The surface covered by the binder spanned two helices, their neighbouring loops and part of a strand, and mixed hydrophobic side chains with charged ones. It belonged to a Gfo/Idh/MocA-like oxidoreductase N-terminal domain-containing protein from a Chloroflexota bacterium. All structures and outcomes here are a model's predictions, unverified by experiment.

Target sequence: MLNVVLIGVGAVSKSHISAWLKQENARVIGVADFFADRAEAAAKFLGAEKWSDDYRDLIDSDDVDAVDICVTEAAHVDVATDAENAGKHILVEKPISTTLQMLI

Starting antibody Fv: VH: QVQLQQSGAEVKKPGSSVKVSCKASGGTFSDRIMSWVRQAPGQGLEWMGGILVIYGITNYAQKFQGRVTITADESTSTAYMELSSLRSEDTAVYYCAQQSDDSPAFAYWGKGTLVTVSS VL: SYVLTQPPSASGTPGQRVAISCSGSNSNEAIRVAHWYQQLPGAAPKLLIYSNNNRPSGVPDRFSGSNSGTSASLAISRLQSEDEADYYCAAFSNSLKGPVFGGGTKVTVL

This is the structural model for those sequences.
């Protein structure tokens, strides 16, 4: 079971949210977005137990295996760098199912 | 406090469709999930699906996939559930429900809409 | 498939304690977070306990919940005649990617 944190729940994340609902070998355990109410709603929709307006609150946990980055290009490098420094896999490409097969 | 007002009871023939509405008041609609739960006479609660309102993303229980459509209209704070190809087994009370801010549990429930499917 | 199993019925006399269990059908998918709903005759369900052991405002403290890791439990202490209702557990199932309800327990007050 791959434990995933989703970072960014803006318009770009729509396809990712739908895809995570189809991935039986993965579980979204946390969601982050600058707008806390959006992070909370997406987390509840995906069955994640945690949400935050700051992704740094979520990505350092030992429970986290991978980070799905759905933020704008301007923020992407900082999030990816922090995820790499925390020792997490980074999921940035479509399709998610192909990326998960490579990690499993 | 969130209040959920549902449309009235309906009598339908087999093979037709029904569309039930659920209007929310007293809270933020767009940052919420509207869920639909049904209960056949003398039976338990059965989750049908829900919509993440802000993006219109739906999640349906496998049993209803292909027959159920859940939509939301942010301008009227109203969600809809449409169930097609009705059978007598679809006779049930249909509830809309929402989670509270503190929990994934359904804190707010509509009063239910009875849909009767009979020939 | 994933189901939550509850006893179909439970009973007690006024003043007694009644407990209702809820267990998952798959040992690889534990009930991490359980919720409980009360349904009075002819009424919509009402949230009774959320996130294992939390009571919403207005729910009497004679209702309590727990989760042992193998099953969740609802307890009704000091049973009263108005507690005669159906009680449902619920949890999010990762295998089904959605909420699941237990089959319900009819509590009878004798």
């Amino acid at each position: 079971m791959l434990n995933v944190v989703l970072i960014g729940v803006g318009a770009v994340s729509k396809s990712h949210i739908s895809a995570w609902l189809k991935q039986e070998n993965a579980r979204v355990i946390g969601v982050a977005d600058f707008f806390a109410d959006r992070a909370e709603a997406a987390a509840k929709f995906l069955g994640a137990e945690k949400w935050s307006d700051d992704y740094r609150d979520l990505i350092d946990s030992d429970d986290v295996d991978a980070v799905d980055i759905c933020v704008t290009e301007a923020a992407h490098v900082d999030v990816a760098t922090d995820a790499e420094n925390a020792g997490k896999h980074i999921l940035v490409e479509k399709p998610i199912s192909t990326t998960l097969q490579m990690l499993i | 406090q969130v209040q959920l007002q549902q449309s009235g009871a309906e009598v339908k023939k087999p093979g037709s469709s029904v569309k039930v509405s659920c209007k929310a008041s007293g809270g933020t609609f767009s940052d919420r999930i509207m869920s639909w739960v049904r209960q056949a006479p003398g039976q338990g609660l059965e989750w049908m699906g829900g919509i993440l309102v802000i993006y219109g993303i739906t999640n349906y229980a496998q049993k209803f996939q292909g027959r159920v459509t859940i939509t939301a209209d942010e301008s009227t704070s109203t969600a809809y559930m449409e169930l097609s190809s009705l059978r007598s087994e679809d006779t049930a009370v249909y509830y809309c429900a929402q989670q509270s801010d503190d929990s994934p549990a359904f804190a707010y429930w509509g009063k239910g809409t009875l849909v009767t499917v009979s020939s | 498939s994933y189901v939550l199993t509850q006893p179909p019925s439970a009973s007690g006399t006024p003043g007694q304690r009644v407990a209702i269990s809820c267990s998952g059908s798959n040992s690889n998918e534990a009930i991490r977070v359980a919720h409980w709903y009360q349904q009075l005759p002819g009424a919509a369900p009402k949230l009774l306990i959320y996130s294992n052991n939390n009571r919403p405002s207005g729910v009497p403290d004679r209702f309590s919940g727990s989760n042992s890791g193998t099953s969740a439990s609802l307890a009704i202490s000091r049973l009263q005649s108005e507690d005669e209702a159906d009680y449902y557990c619920a949890a999010f199932s990762n295998s089904l990617k959605g909420p699941v309800f237990g089959g319900g327990t009819k509590v009878t007050v004798l």

Numbering is sequential along each chain. Binder residues are marked heavy or light, and the starting Fv served as the first lead.

## Mutant 1: heavy 55 and 105

After heavy p.Tyr55Phe and p.Ala105Gly, the binder was predicted to bind tighter. In CDR-H2, heavy Phe55 gave up the tyrosine's hydrogen bond to the backbone of target Val9, kept its packing against Val9, Gly10 and Lys14, and added Ile17. A nonpolar ring may have suited this patch. Heavy 105 in CDR-H3 made no lasting contact either way, but an indirect contribution could not be excluded. This mutant became the current lead.

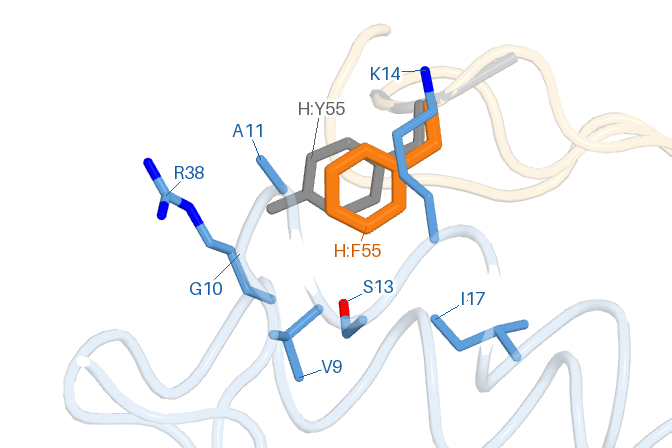
Heavy p.Tyr55Phe near target Val9, Gly10, Lys14 and Ile17, with the old side chain gray, the new one orange and target residues blue. Each close-up shows one of several predicted models, with close polar atoms joined by dashes; the text goes by what most predictions agree on, which may be fewer bonds.

## Mutant 2: heavy 104 and light 92

Swapping in heavy p.Pro104Trp and light p.Phe92Ser gave a far weaker predicted binder. Heavy Pro104 in CDR-H3 had grazed target Lys44, while light Phe92 in CDR-L3 had rested against target Leu46 and Gly47. The mutant could not be placed reliably, so added bulk and lost aromatic packing both remained possible causes.

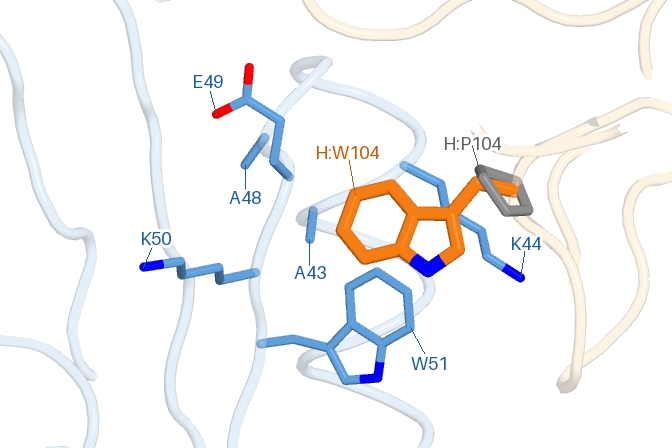
Heavy p.Pro104Trp, laid onto the earlier pose, near target Lys44, Glu49 and Trp51.

## Mutant 3: heavy 32

When heavy p.Arg32Tyr was introduced, the modelled complex was weaker. The CDR-H1 arginine had only brushed target Ala41, and the tyrosine made no persistent contact. So small a difference did not explain the loss.

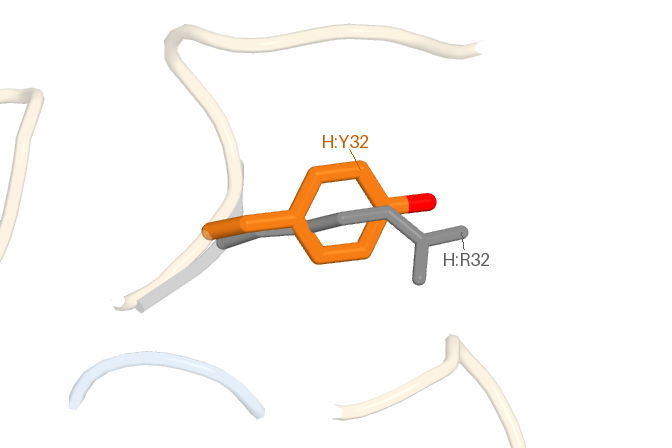
Heavy p.Arg32Tyr, with no target residue close enough to draw.

## Mutant 4: heavy 31 and 57, light 92

After heavy p.Asp31Gly, heavy p.Ile57Thr and light p.Phe92Ile, the binder was expected to bind much more loosely. Heavy Asp31 had touched target Asp37, heavy Ile57 had nestled against target Lys14, Ile17 and Phe45, and light Phe92 had covered target Leu46 and Gly47. No dependable pose emerged. Shrinking three contacting side chains probably removed too much packing, though none could be singled out.

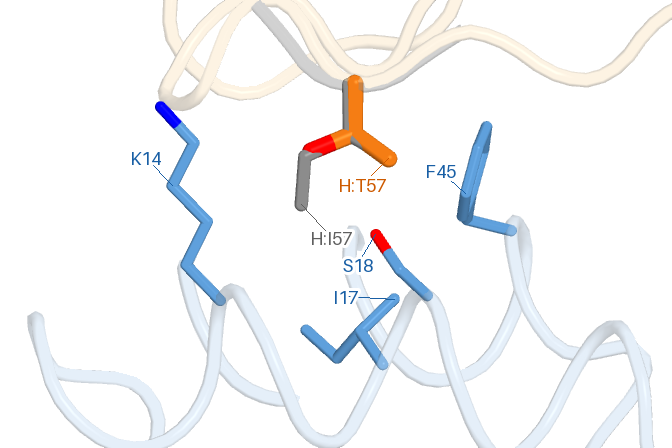
Heavy p.Ile57Thr near target Lys14, Ile17 and Phe45.

## Mutant 5: heavy 104

Swapping in heavy p.Pro104Arg produced a weaker predicted binder. Where proline had skimmed target Lys44, arginine reached target Glu49 and Trp51 and hydrogen-bonded to the Glu49 backbone. The added contacts did not account for the decline. Confining a long, charged side chain may have cost more than they returned.

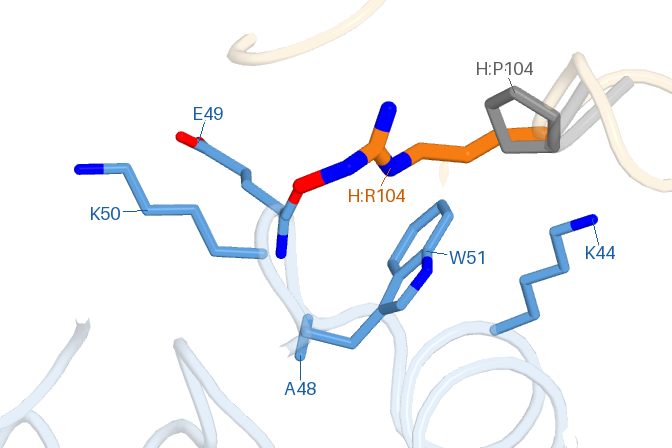
Heavy p.Pro104Arg near target Lys44, Glu49 and Trp51.

## Mutant 6: heavy 99

With heavy p.Gln99Asp introduced, computed binding was about the same. This CDR-H3 position still lay against target Lys44 and now formed a salt bridge with it. However, heavy Arg32 came near the same positive charge, and heavy Ile54 lost its contact with target Arg38, perhaps cancelling the benefit. The current lead stayed.

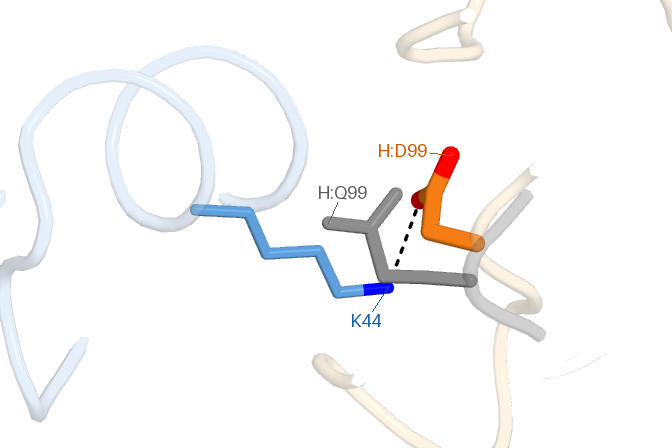
Heavy p.Gln99Asp beside target Lys44.

## Mutant 7: heavy 31

After heavy p.Asp31Asn, the binder was predicted to bind tighter. The CDR-H1 aspartate had pressed against target Asp37, putting two negative charges together. Asparagine kept the contact with a neutral side chain of similar size, so relief of repulsion was the likely explanation. This mutant became the current lead.

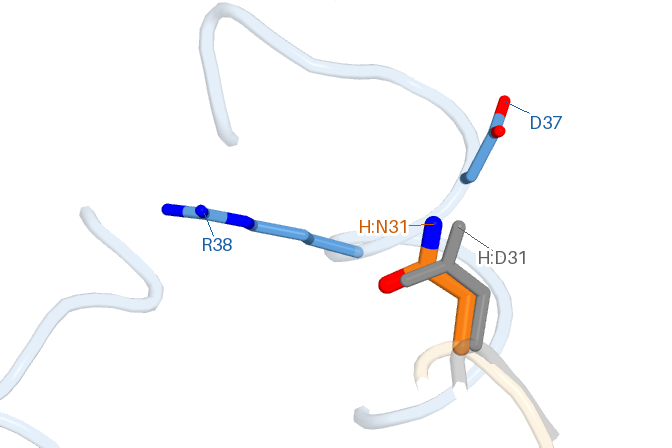
Heavy p.Asp31Asn beside target Asp37 and Arg38.

## Mutant 8: heavy 55

Swapping in heavy p.Phe55Gly left a weaker binder in the model. The ring's packing against target Val9, Gly10, Lys14 and Ile17 gave way to a backbone hydrogen bond with Lys14. Heavy Leu52 picked up target Ala42, while light Arg32 lost a salt bridge to target Glu49. The new contacts apparently could not replace the aromatic surface.

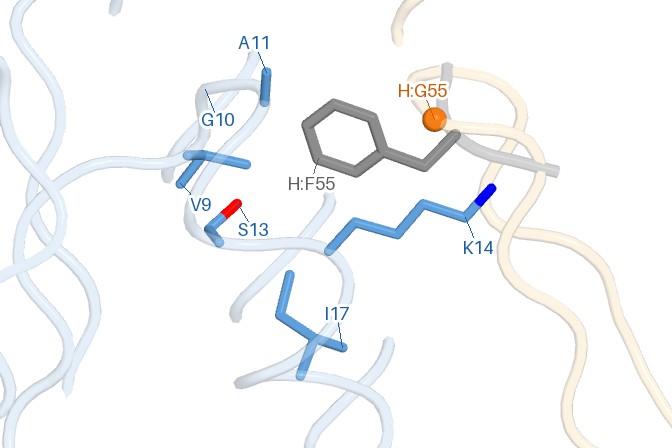
Heavy p.Phe55Gly near target Val9, Gly10, Lys14 and Ile17.

## Mutant 9: heavy 104 and light 92

When heavy p.Pro104Arg and light p.Phe92Trp were introduced, predicted binding hardly changed. Heavy Arg104 again reached target Trp51 and the Glu49 backbone. Light Trp92 kept target Leu46 and Gly47 and extended to Leu21 and Phe45, while heavy Asn31 slipped off target Asp37. Since the arginine alone had hurt an earlier lead, the broader ring may have compensated for it. Neither substitution was kept.

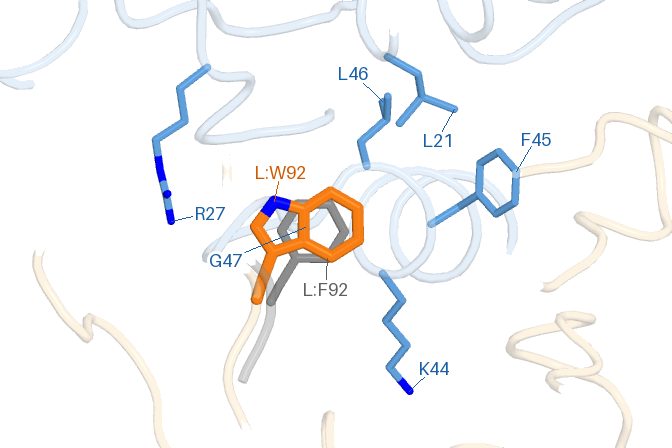
Light p.Phe92Trp near target Leu21, Phe45, Leu46 and Gly47.

## Mutant 10: heavy 33 and 54

After heavy p.Ile33Tyr and p.Ile54Arg, the binder was expected to bind much as before. Heavy Tyr33 in CDR-H1 preserved the packing against target Lys44 and Phe45. Heavy Arg54 in CDR-H2 gained a hydrogen bond to the target Val9 backbone but brought positive charge to its existing neighbour, target Arg38. Heavy Leu52 also reached target Ile17. Gains and repulsion may have balanced, and the current lead remained.

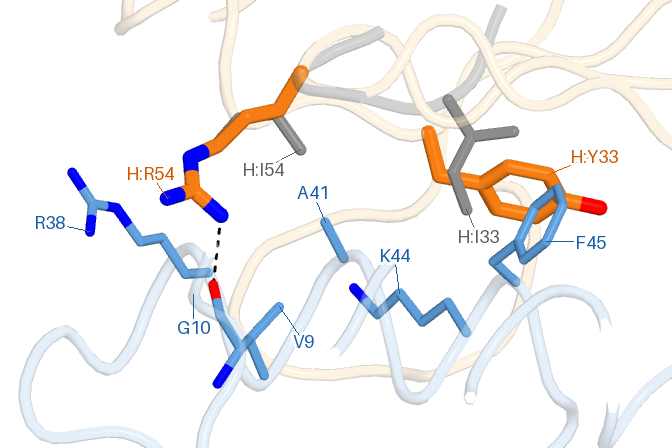
Heavy p.Ile33Tyr and p.Ile54Arg near target Val9, Arg38, Lys44 and Phe45.

## Mutant 11: heavy 99, light 33 and 92

Swapping in heavy p.Gln99Asp, light p.Val33His and light p.Phe92Trp yielded a stronger predicted binder. Heavy Asp99 formed its salt bridge with target Lys44, and light His33 in CDR-L1 lay against target Glu49, as valine had. Light Trp92 again added target Leu21 and Phe45 to Leu46 and Gly47. Like charges also drew close: heavy Arg32 to target Lys44, and heavy Asp102 to target Glu40.

The aspartate alone had been neutral earlier, making the wider hydrophobic coverage a plausible contributor, though its effect was not isolated. All three substitutions entered the current lead.

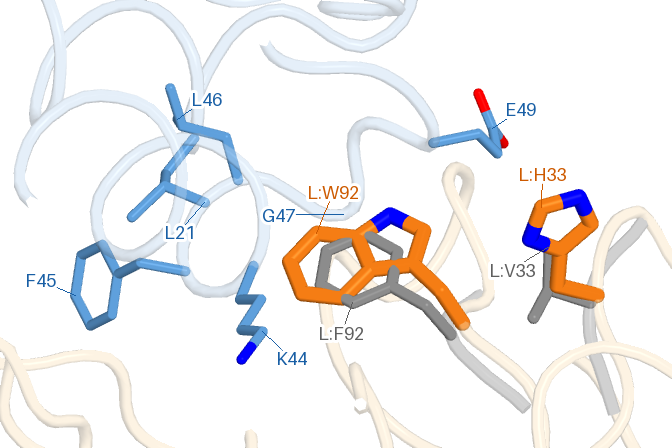
Light p.Phe92Trp and p.Val33His near target Leu21, Phe45, Leu46 and Glu49.

## Mutant 12: heavy 58, light 32 and 97

When heavy p.Thr58Asn, light p.Arg32Phe and light p.Lys97Glu were introduced, the modelled complex was far weaker. Heavy 58 in CDR-H2 remained marginal. Light Phe32 kept contact with target Arg27 and Glu49 but could not form the salt bridge to Glu49.

In CDR-L3, light Lys97 had lain against target Leu21 and hydrogen-bonded to the Gln23 and Ala26 backbones. Glutamate, unable to donate those bonds, instead touched target Lys22, near the negative Glu24. Hydrogen bonds from light Asn94 to target Ala26 and from heavy Asp102 to target Glu40 also vanished. The charge reversal was a likely, but unisolated, cause.

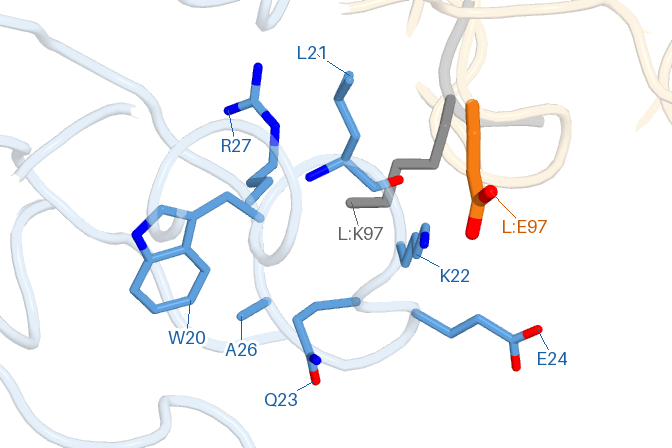
Light p.Lys97Glu near target Leu21, Lys22, Gln23, Glu24 and Ala26.

## Mutant 13: heavy 31, 59 and 100

After heavy p.Asn31Phe, p.Asn59Tyr and p.Ser100Asp, the binder was predicted to bind far more loosely. In the current lead, heavy Asn31 hydrogen-bonded to target Asp37, heavy Asn59 touched target Leu21 and Phe45, and the heavy Ser100 backbone bonded to target Lys44. The mutant's placement was too uncertain to interpret. Crowding by the rings or added charge in an already acidic CDR-H3 could have contributed.

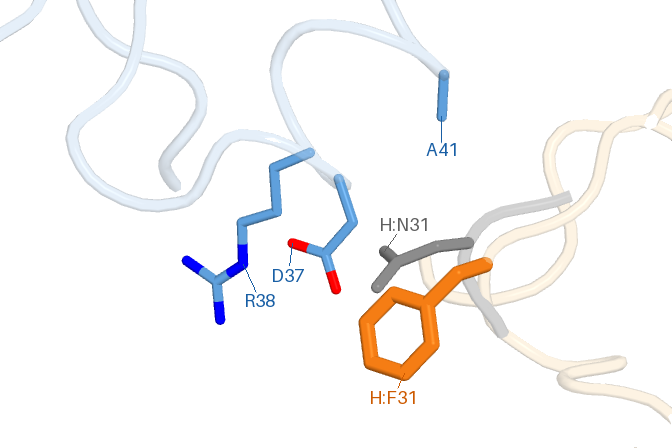
Heavy p.Asn31Phe, laid onto the earlier pose, near target Asp37, Arg38 and Ala41.

## Mutant 14: heavy 104 and light 32

Swapping in heavy p.Pro104Leu and light p.Arg32Tyr left computed binding level with the current lead, which stayed. Heavy Leu104 settled against target Lys44 and Trp51. Light Tyr32 kept the packing against target Arg27 and Glu49, shedding both the like-charge pairing with the former and the salt bridge with the latter. These changes may have offset one another.

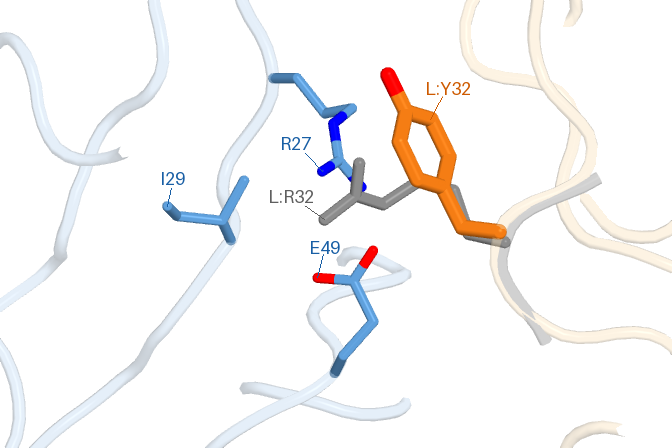
Light p.Arg32Tyr near target Arg27, Ile29 and Glu49.

## Mutant 15: heavy 33 and 50

When heavy p.Ile33Leu and p.Gly50Trp were introduced, the predicted complex was much weaker. The binder adopted a different pose. Heavy 33 left target Lys44 and Phe45 for Phe35, and heavy 50 in CDR-H2, previously just grazing Phe45, met target Asp37. Tryptophan probably did not fit the space glycine had left, although the leucine may also have mattered.

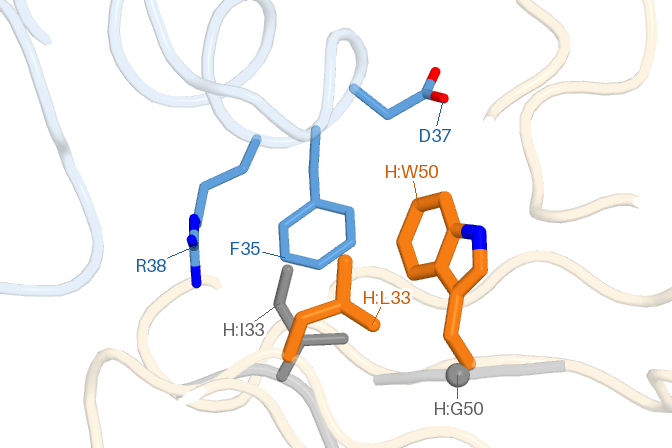
Heavy p.Ile33Leu and p.Gly50Trp near target Phe35, Asp37 and Arg38, with the old binder laid onto the new pose.

## Mutant 16: heavy 104

After heavy p.Pro104Asn, the binder was expected to bind about as before. Asparagine made fuller contact with target Lys44 than proline had, without evident benefit, suggesting that proline itself was not essential. The current lead was retained.

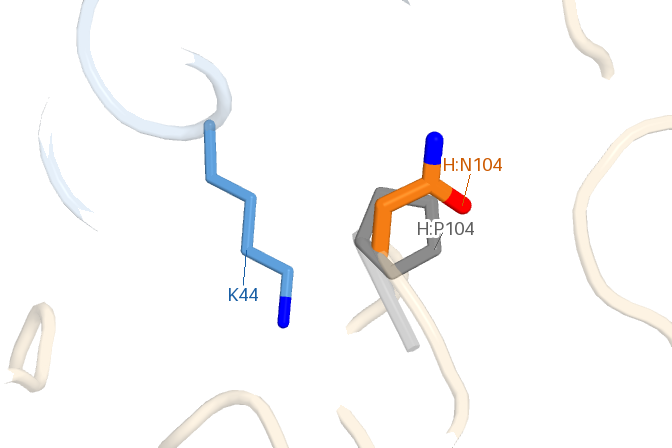
Heavy p.Pro104Asn beside target Lys44.

## Mutant 17: heavy 52 and 55

Swapping in heavy p.Leu52Val and p.Phe55Asn gave a far weaker predicted binder. Heavy Leu52 had covered target Ala41 and Phe45, and heavy Phe55 the patch around target Val9 and Ile17. No trustworthy pose was found. Both substitutions reduced the hydrophobic surface of CDR-H2, a likely reason that agreed with the earlier glycine result at heavy 55.

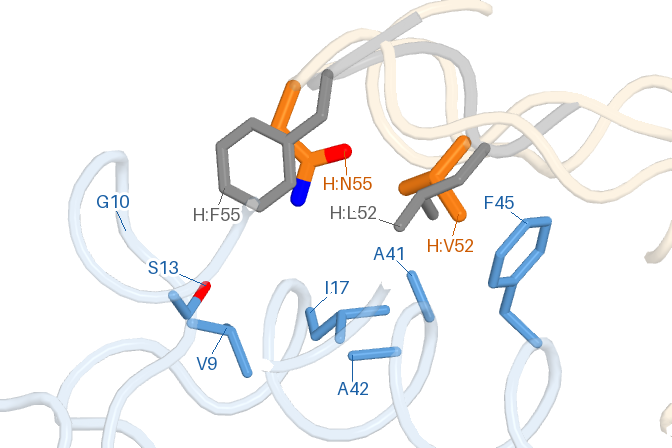
Heavy p.Phe55Asn and p.Leu52Val near target Val9, Ile17, Ala41 and Phe45.

## The resulting design

Mutant 11 was the best overall, with a confidently modelled interface and far better predicted binding than the start. It carried heavy p.Asp31Asn, p.Tyr55Phe, p.Gln99Asp and p.Ala105Gly, plus light p.Val33His and p.Phe92Trp.

Final Fv: VH: QVQLQQSGAEVKKPGSSVKVSCKASGGTFSNRIMSWVRQAPGQGLEWMGGILVIFGITNYAQKFQGRVTITADESTSTAYMELSSLRSEDTAVYYCAQDSDDSPGFAYWGKGTLVTVSS VL: SYVLTQPPSASGTPGQRVAISCSGSNSNEAIRHAHWYQQLPGAAPKLLIYSNNNRPSGVPDRFSGSNSGTSASLAISRLQSEDEADYYCAAWSNSLKGPVFGGGTKVTVL

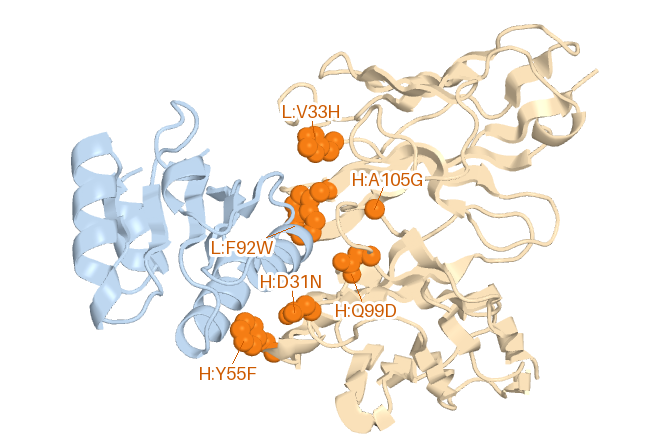
The final complex, with the target pale blue, the binder pale orange and side chains differing from the start as orange spheres.

The predictions favored hydrophobic coverage of target Phe45 and its surroundings by heavy Ile33, Leu52 and Ile57 and light Trp92, with an aromatic ring at heavy 55 against target Val9 and Ile17. Around this core, they favored a neutral amide at heavy 31 facing target Asp37, and a hydrogen-bond donor such as light Lys97 facing the target Gln23 and Ala26 backbones. Target Lys44 was held by the heavy Ser100 and Ser103 backbones and by heavy Asp99, whose salt bridge brought no predicted gain alone.

The predictions argued against glycine at heavy 55, tyrosine at heavy 32, arginine alone at heavy 104 and an acid facing target Asp37. On the less direct evidence of combined substitutions, they also disfavored shrinking the hydrophobic contacts, adding bulk at heavy 50 and reversing the charge at light 97.